# Nanobody mutations at the interface with FliT

The target is the flagellar protein FliT from Psychrosphaera.

Target sequence: MITLDTLKQDFKSALESAEAERIQQVLESFDKTCRLLIEQEDDVNNKKIIIEACLQLQKNWELQIIQLKAKVKGELADIRNNGKKIKKYLTSY

Starting nanobody, numbered sequentially along the chain: EVQLVESGGGLVQAGGSLRLSCVASGIDISDVPMAWYRQPPGNERDWVATIFFERTNYADSVKGRFTVSRDNAKNTLYLQMNSLEPEDTATYYCWDFISAIWGQGTLVTVSS

The predicted pose of the binder on its target:
């Protein structure tokens, strides 16, 4: 069963692998899961709460992706032949 | 492993008060939506209250009588129930939005 908790674990694993396609797949599953949770909620104020919680998680995950990109870029600073490696990684987003 | 353990239920006369507790482990409740639900005998679970940070929301049937709160240091969710009526008789469950896990429940019986 896919829950936000299982997606958090999948995101952690995908981020550790640094594979752009894997990260994108988790983000797509996250979006679909959030939409289902919002649509299943009947109460307007609970729906707003769920939306805010989903947005907060998304922002946290985007920050982690930004930190990953900065780490990869920083490691490139003194490595002349890693340009193709980094380009492949970055363009997979 | 996420676990939610409710307590504080019991028998109380109409007009009385009870405070329910839900102790969470395996998850930090400080930044996730948490809720109380109740299941009256022979009926489906009904939503009671939700809390997320400073935001609270209540079912119409309990507004003004019930208050949801939490103690983040103890990782514990509370439901203060005042002016209890026989219609409030139910098993009360806490619920965690992130893991979609229910607690075991705690029985509240309100006698007339």
């Amino acid at each position: 069963m896919i829950t936000l908790d299982t997606l958090k674990q999948d995101f952690k694993s995908a981020l550790e692998s640094a594979e752009a396609e894997r990260i994108q797949q988790v983000l797509e599953s996250f979006d679909k899961t959030c939409r289902l949770l919002i649509e299943q909620e009947d109460d307007v104020n609970n729906k707003k709460i769920i939306i805010e919680a989903c947005l907060q998680l998304q922002k946290n995950w985007e920050l982690q992706i930004i930190q990953l990109k900065a780490k990869v870029k920083g490691e490139l600073a003194d490595i002349r032949n890693n340009g193709k490696k980094i380009k492949k990684y970055l363009t997979s987003y | 492993e996420v676990q939610l353990v409710e307590s504080g239920g019991g028998l109380v006369q109409a007009g009385g008060s009870l405070r329910l507790s839900c102790v969470a482990s395996g998850i930090d409740i400080s930044d996730v939506p948490m809720a109380w639900y109740r299941q009256p005998p022979g009926n489906e679970r009904d939503w009671v209250a939700t809390i997320f940070f400073e935001r609270t929301n209540y079912a119409d049937s309990v507004k003004g009588r019930f208050t949801v709160s939490r103690d983040n240091a103890k990782n514990t969710l509370y439901l203060q129930m005042n002016s209890l009526e026989p219609e409030d008789t139910a098993t009360y469950y806490c619920w965690d939005f992130i893991s979609a896990i229910w607690g075991q429940g705690t029985l509240v019986t309100v006698s007339s």

All structures and binding effects described here are computed, not measured.

## The CDR loops and the target helix around I49

The mutant P33K, N57Y, S99E shows a large predicted loss in affinity. In the starting design, binder P33 rests on target I49 and A53, binder N57 hydrogen-bonds to target D43 and N46, and binder S99 lies against target D5. The mutant cannot be placed reliably, but a lysine on a nonpolar patch and a glutamate beside an aspartate are plausible liabilities.

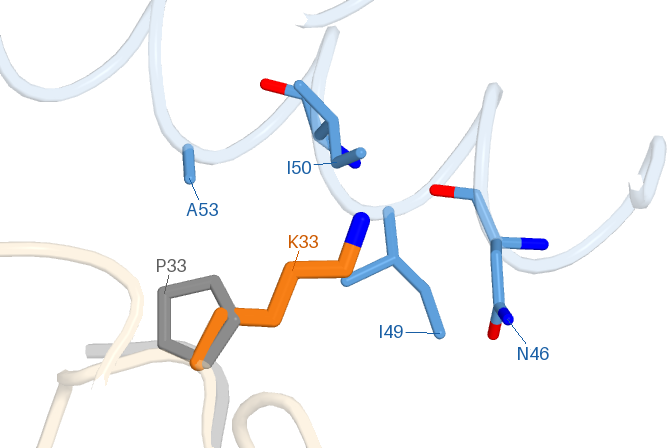
P33K, overlaid on the earlier pose near target I49 and A53, with the old side chain gray, the new one orange and target residues blue. In every panel, a dashed line is a polar contact in that particular model; the text follows the consensus of the predictions, so the two can differ.

For T50I, N57S, F97I, the predicted change in binding is a large decrease. Isoleucine cannot make the side-chain hydrogen bond of binder T50 to target N46, and it is smaller than the F97 ring that covers target L4, L37 and I50. The new pose is uncertain, so these explanations are tentative.

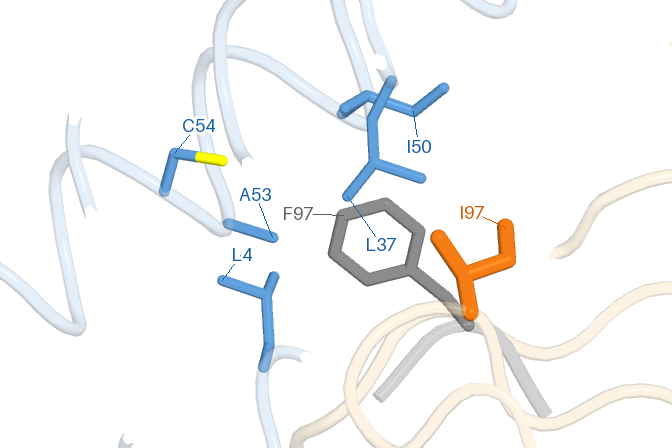
F97I near target L4, L37 and I50.

Relative to the running best, F52L, R55S, S99R is expected to reduce binding sharply. Binder F52 spans target I49, E52 and A53, with binder R55 at the edge of that patch. No dependable pose emerges, though the missing ring may matter.

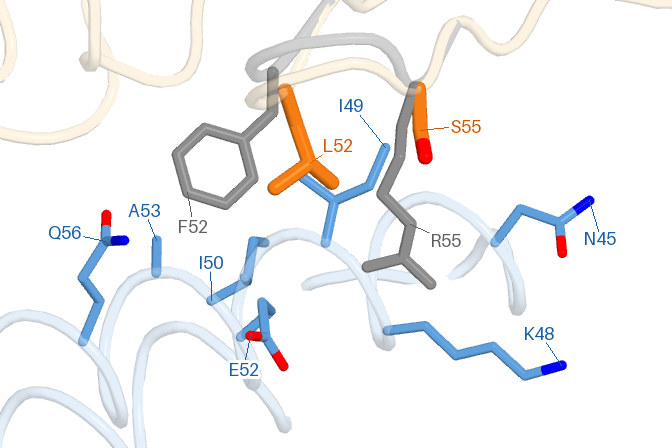
F52L and R55S, overlaid on the earlier pose near target I49, E52 and A53.

Carrying F53K, F97L and I98F, the binder forms a much stronger predicted interaction and becomes the running best. Binder F98 keeps the backbone hydrogen bonds to target L4 and D5, adds one to target T3 and reaches target A53. Binder L97 stays on target L37 and I50, while binder K53 only grazes target Q56, as F53 did. The neighbouring leucine and phenylalanine may share this nonpolar surface better, but no mutation is tested alone.

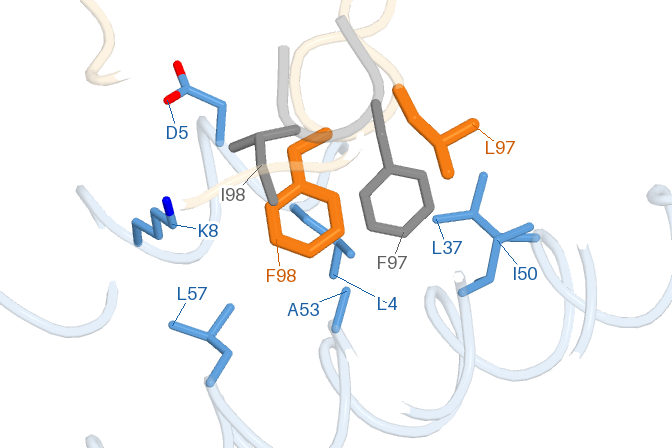
I98F and F97L near target L4, L37, I50 and A53.

## CDR2 and the polar residues flanking the helix face

The mutant F52H, N57A, S99N gives a large computed loss in affinity. Binder H52 keeps target I49 and A53 but no longer reaches target E52 or Q56. Binder A57 gives up the hydrogen bonds to target D43 and N46, and binder N99 settles against target D5. Binder F98 also loses its bond to target T3.

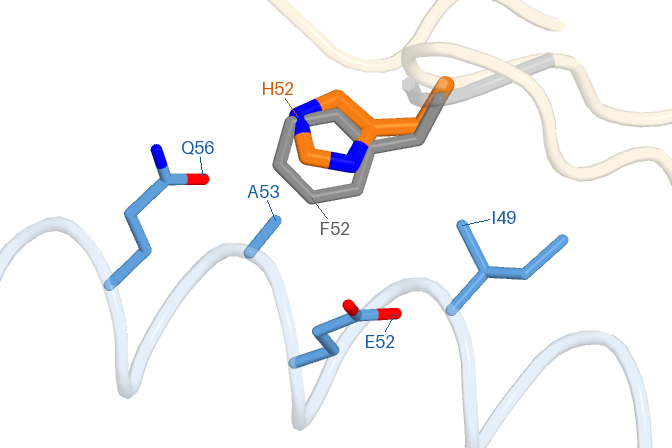
F52H near target I49, E52, A53 and Q56.

For F52T, K53Y, S99R, the predicted change is a decrease in binding. Binder T52 merely brushes target I49, and binder Y53 finds no lasting contact. Binder R99 meets target D5, and framework Y37 gains hydrogen bonds to target E41 and N46, but these apparently do not make up for the lost ring at 52.

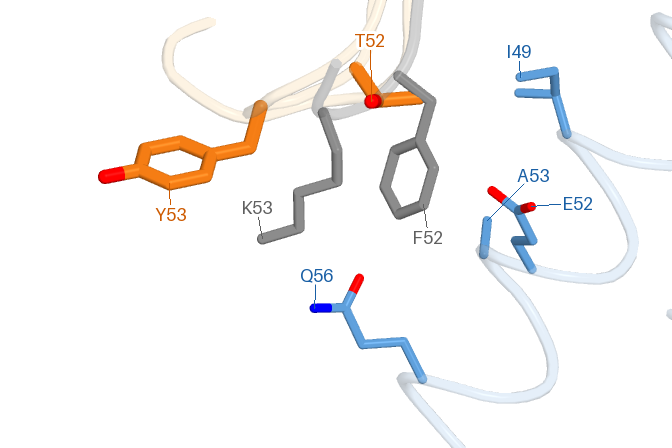
F52T and K53Y near target I49, E52, A53 and Q56.

The combination F52K, N57D, F98W is modelled to reduce binding greatly. It replaces the ring over target I49 with a charge, puts an aspartate where binder N57 bonded to acidic target D43, and enlarges the side chain beside target L4. Without a trustworthy pose, these effects cannot be separated.

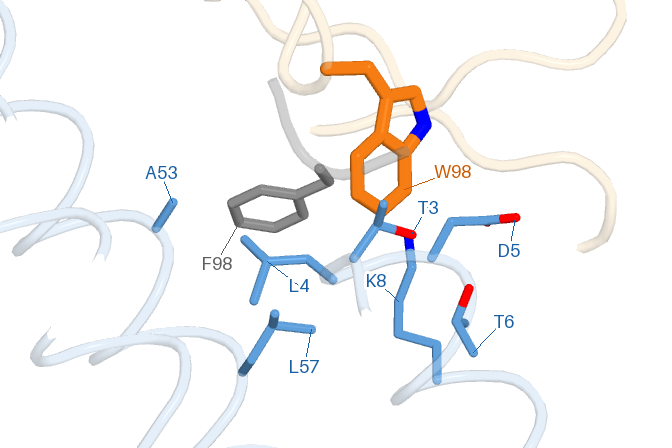
F98W near target L4, D5 and A53.

With M34L, N57A and A100Q, the predicted interaction is stronger, and this mutant becomes the running best. Binder Q100 lies against target T3, which A100 hardly reached, and position 34 has no stable target contact before or after. Binder A57 touches target N45 but again loses the bonds to target D43 and N46. Those bonds therefore seem dispensable, which points to F52H or S99N for the earlier loss that included N57A.

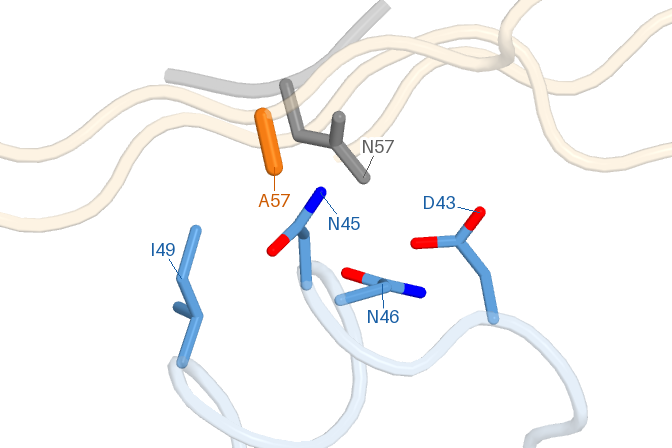
N57A near target D43, N45 and N46.

## CDR3 and the target's N-terminal segment

The mutant I27G, L97F, S99H shows essentially no change in predicted affinity. Binder H99 hydrogen-bonds to target D5, binder F97 keeps target I50 while trading target L37 for E41, and binder G27 gives up a marginal contact with target D5. Binder F98 loses its bond to target T3 and its contact with target L57, so gains and losses may cancel. The running best is retained.

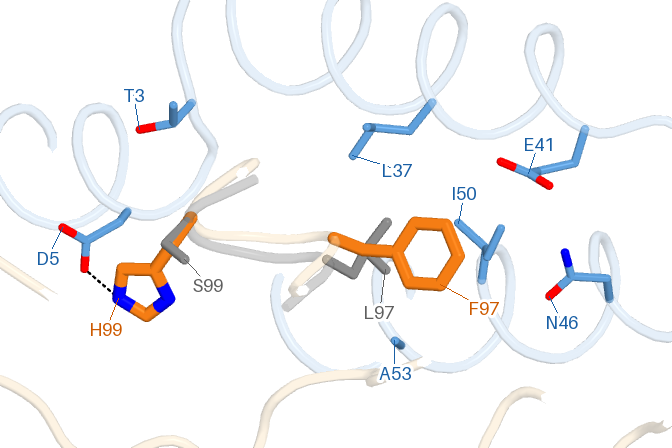
L97F and S99H near target D5, L37, E41 and I50.

For R55D, L97F, F98R, the computed change is a large decrease in binding. Binder D55 loses the salt bridge that R55 makes with target E52. Binder R98 keeps the backbone bonds to target L4 and D5, but leaves target A53 and L57 and brings a positive charge close to target K8. Binder F97 broadens its nonpolar contacts and was tolerated in the previous mutant, so the two charge changes are the likelier causes.

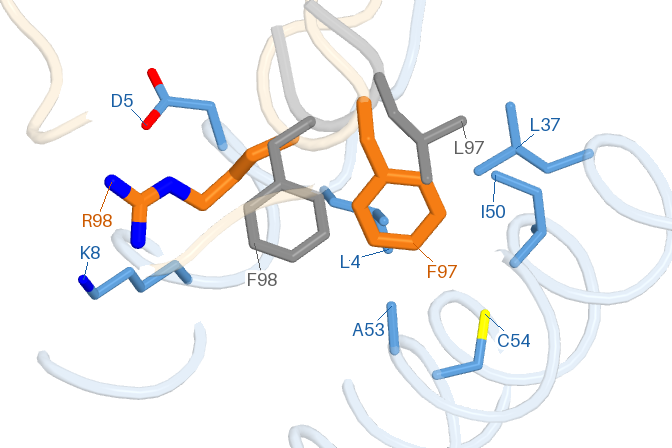
F98R and L97F near target L4, K8, L37 and I50.

Against the running best, T50Y, R55E, F98H is predicted to weaken binding severely. The binding mode is unresolved. Tyrosine may be too bulky where binder T50 meets target N46, glutamate at 55 could repel target E52, and histidine offers target L4 a more polar ring.

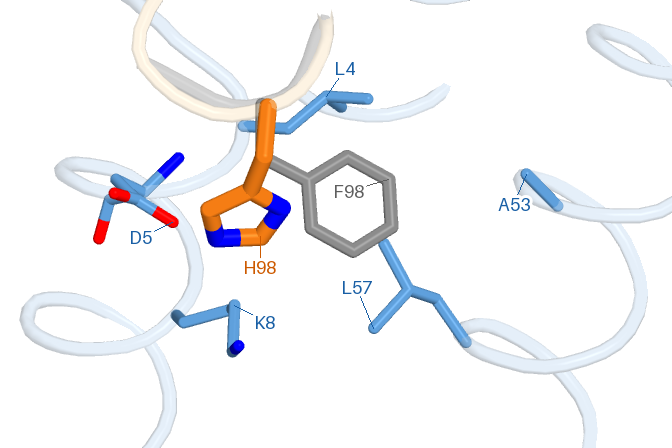
F98H, overlaid on the earlier pose near target L4, A53 and L57.

Carrying I27V, K53S and D96Y, the binder forms a predicted interaction that about matches that of the running best. Binder Y96 replaces a like-charge approach to target D5 with a hydrogen bond, while binder V27 and S53 have no persistent contacts. Binder F52 slips off target Q56 and binder R55 off target I49, perhaps offsetting the new bond. These mutations are not carried forward.

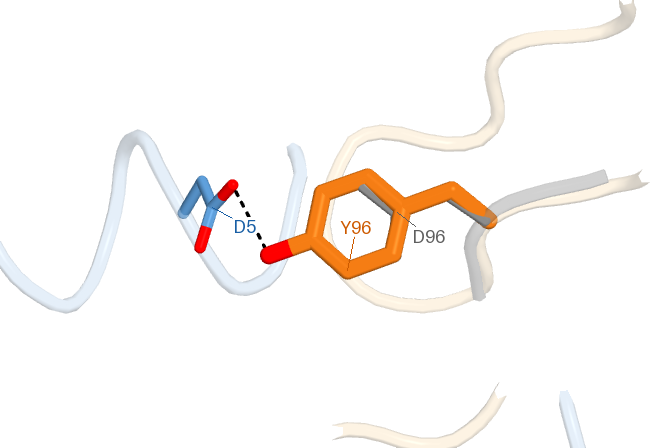
D96Y near target D5.

## The nonpolar patch and its rim

The mutant P33L, F52Y, T56I shows a predicted gain in affinity and becomes the running best. Binder L33 contacts target I49 and I50, where P33 touched target A53. Binder Y52 preserves the ring's contacts and adds a hydrogen bond to target Q56, while position 56 of the binder stays peripheral. Framework Y37 and W47 gain bonds to target N46, and Y37 another to target E41, although binder F98 loses target T3 and A53. Fuller nonpolar coverage and the new polar bonds may both contribute.

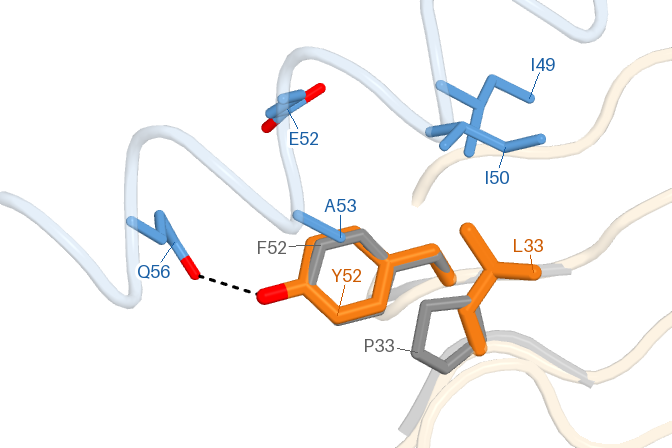
F52Y and P33L near target I49, I50 and Q56.

For Y52V, F98Y, S99K, the modelled change is a large decrease in binding. Binder V52 scarcely reaches target I49, and binder residues 52 and 53 both lose their hydrogen bonds to target Q56. Binder Y98 holds the backbone bonds but drops the contact with target K8. A new salt bridge from binder K99 to target D5 does not appear to compensate.

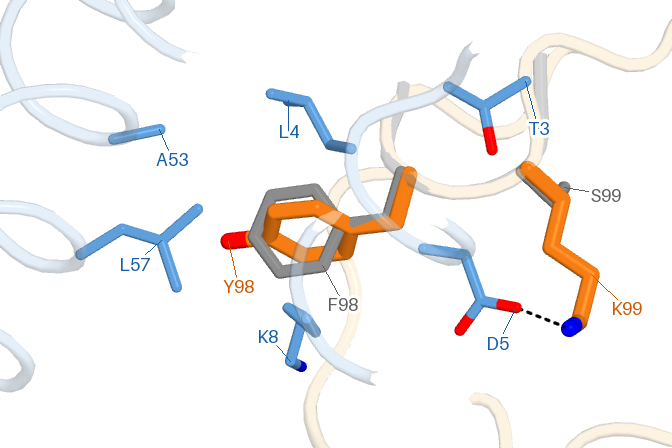
F98Y and S99K near target L4, D5 and K8.

The combination T50S, A57K, F98W is expected to reduce binding greatly. Binder S50 keeps the threonine's contacts, binder K57 adds target N45, and binder W98 adds target L57. These local contacts do not explain the result. Binder Y52 and K53 do lose their hydrogen bonds to target Q56, which may reflect a shift in the pose.

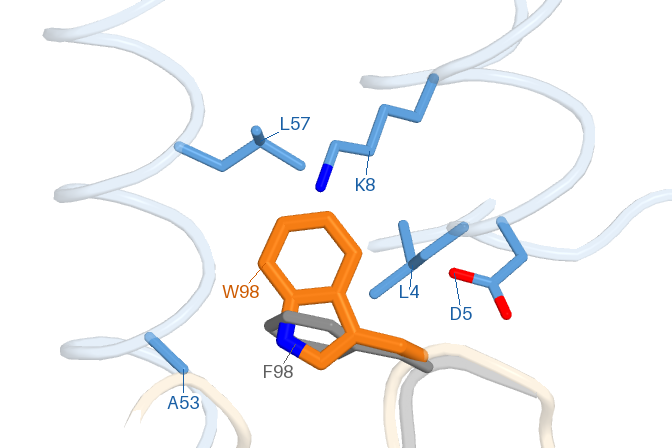
F98W near target L4, K8 and L57.

With L33D, R55P and A57P, the predicted interaction is far weaker than that of the running best. Binder D33 withdraws from target I49 and I50, as might be expected of a charge facing isoleucines. Binder P55 forfeits the salt bridge to target E52. Binder P57 still touches target I49, but the prolines may distort CDR2, since binder Y52 loses its packing against target A53 and Q56.

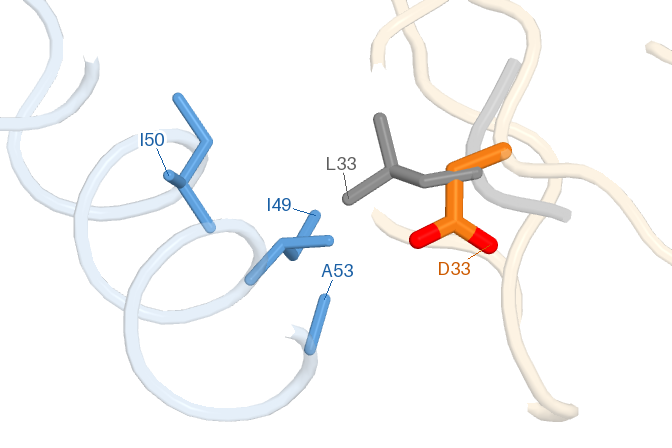
L33D near target I49, I50 and A53.

## Contacts around target N46 and L4

The mutant T50D, I56F, F98I gives a large predicted loss in affinity, and its placement is uncertain. An aspartate at 50 could be costly to bury between target N46 and I49. Binder residue 56 had little contact to lose, and isoleucine at 98 supported a defined pose in the starting design, although it offers less surface than phenylalanine.

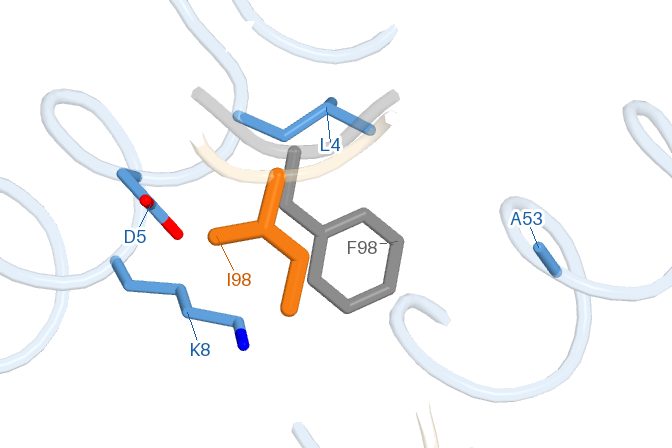
F98I, overlaid on the earlier pose near target L4, D5 and K8.

For Y52S, L97S, F98Y, the computed change is a large decrease in binding. No reliable pose is found. The serines remove the ring over target I49 and A53 and the leucine against target L4, L37 and I50, probably leaving both nonpolar surfaces poorly covered.

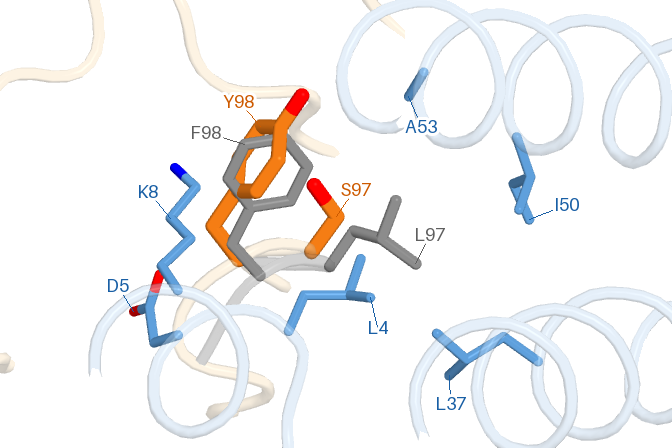
F98Y and L97S, overlaid on the earlier pose near target L4, L37 and I50.

Relative to the running best, L97F, F98D, S99T is predicted to reduce binding. Binder D98 keeps the backbone bonds and forms a salt bridge with target K8, but no longer packs against target L4. Binder F97 extends to target A53, and binder T99 touches target D5. Hydrogen bonds from binder Y52 to target Q56 and binder Y37 to target N46 disappear. The salt bridge seems insufficient to cover these losses.

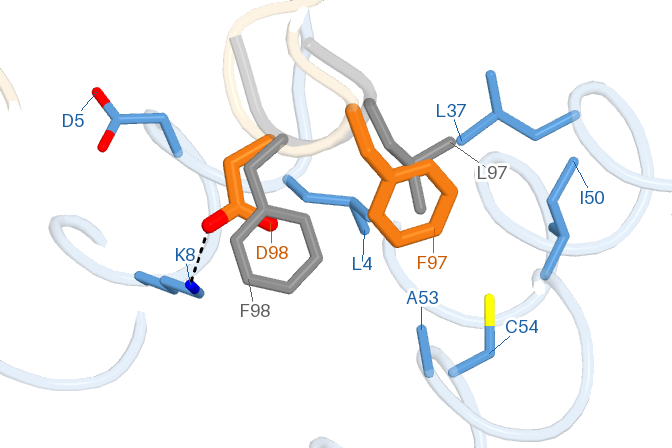
L97F and F98D near target L4, K8, L37 and I50.

## The complete interface

The best design overall carries P33L, M34L, F52Y, F53K, T56I, N57A, F97L, I98F and A100Q. Its modelled interface is well defined, and its predicted binding is far stronger than that of the starting design.

Final sequence: EVQLVESGGGLVQAGGSLRLSCVASGIDISDVLLAWYRQPPGNERDWVATIYKERIAYADSVKGRFTVSRDNAKNTLYLQMNSLEPEDTATYYCWDLFSQIWGQGTLVTVSS

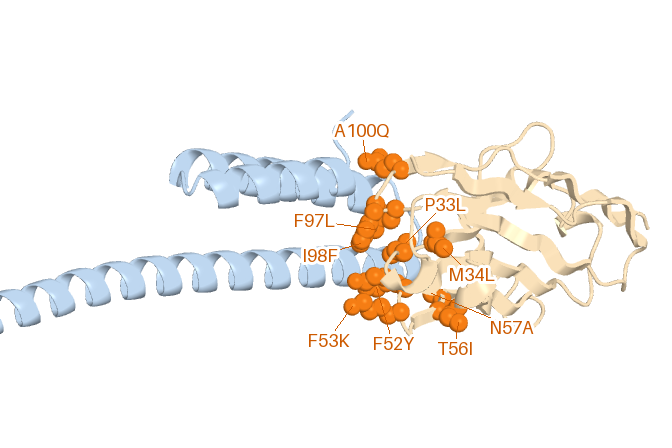
The final complex, with the target pale blue, the binder pale orange and side chains that differ from the start shown as orange spheres.

Because mutations arrive in groups, preferences at single positions are inferences. The predictions favor nonpolar coverage of target L4, L37, I49, I50 and A53. On the binder, this means leucine at 33, an aromatic ring at 52, leucine or phenylalanine at 97, and phenylalanine at 98, whose backbone pairs with target L4 and D5. Tyrosine at 52 also reaches target Q56.

Around that core, the predictions favor binder T50 and framework Y37 and W47 bonding to target N46, R55 pairing with target E52, a small alanine at 57, and Q100 along target I2 and T3. Extra bonds to target D5 from binder positions 96 or 99 bring no net predicted gain in the combinations tried.

The predictions argue against a charge at binder position 33 or 98, a small or nonaromatic residue at 52, and serine at 97. Every mutant that replaces T50, R55 or F98 also fares worse, so a new salt bridge or a larger ring is no sure substitute for the contacts these residues already make.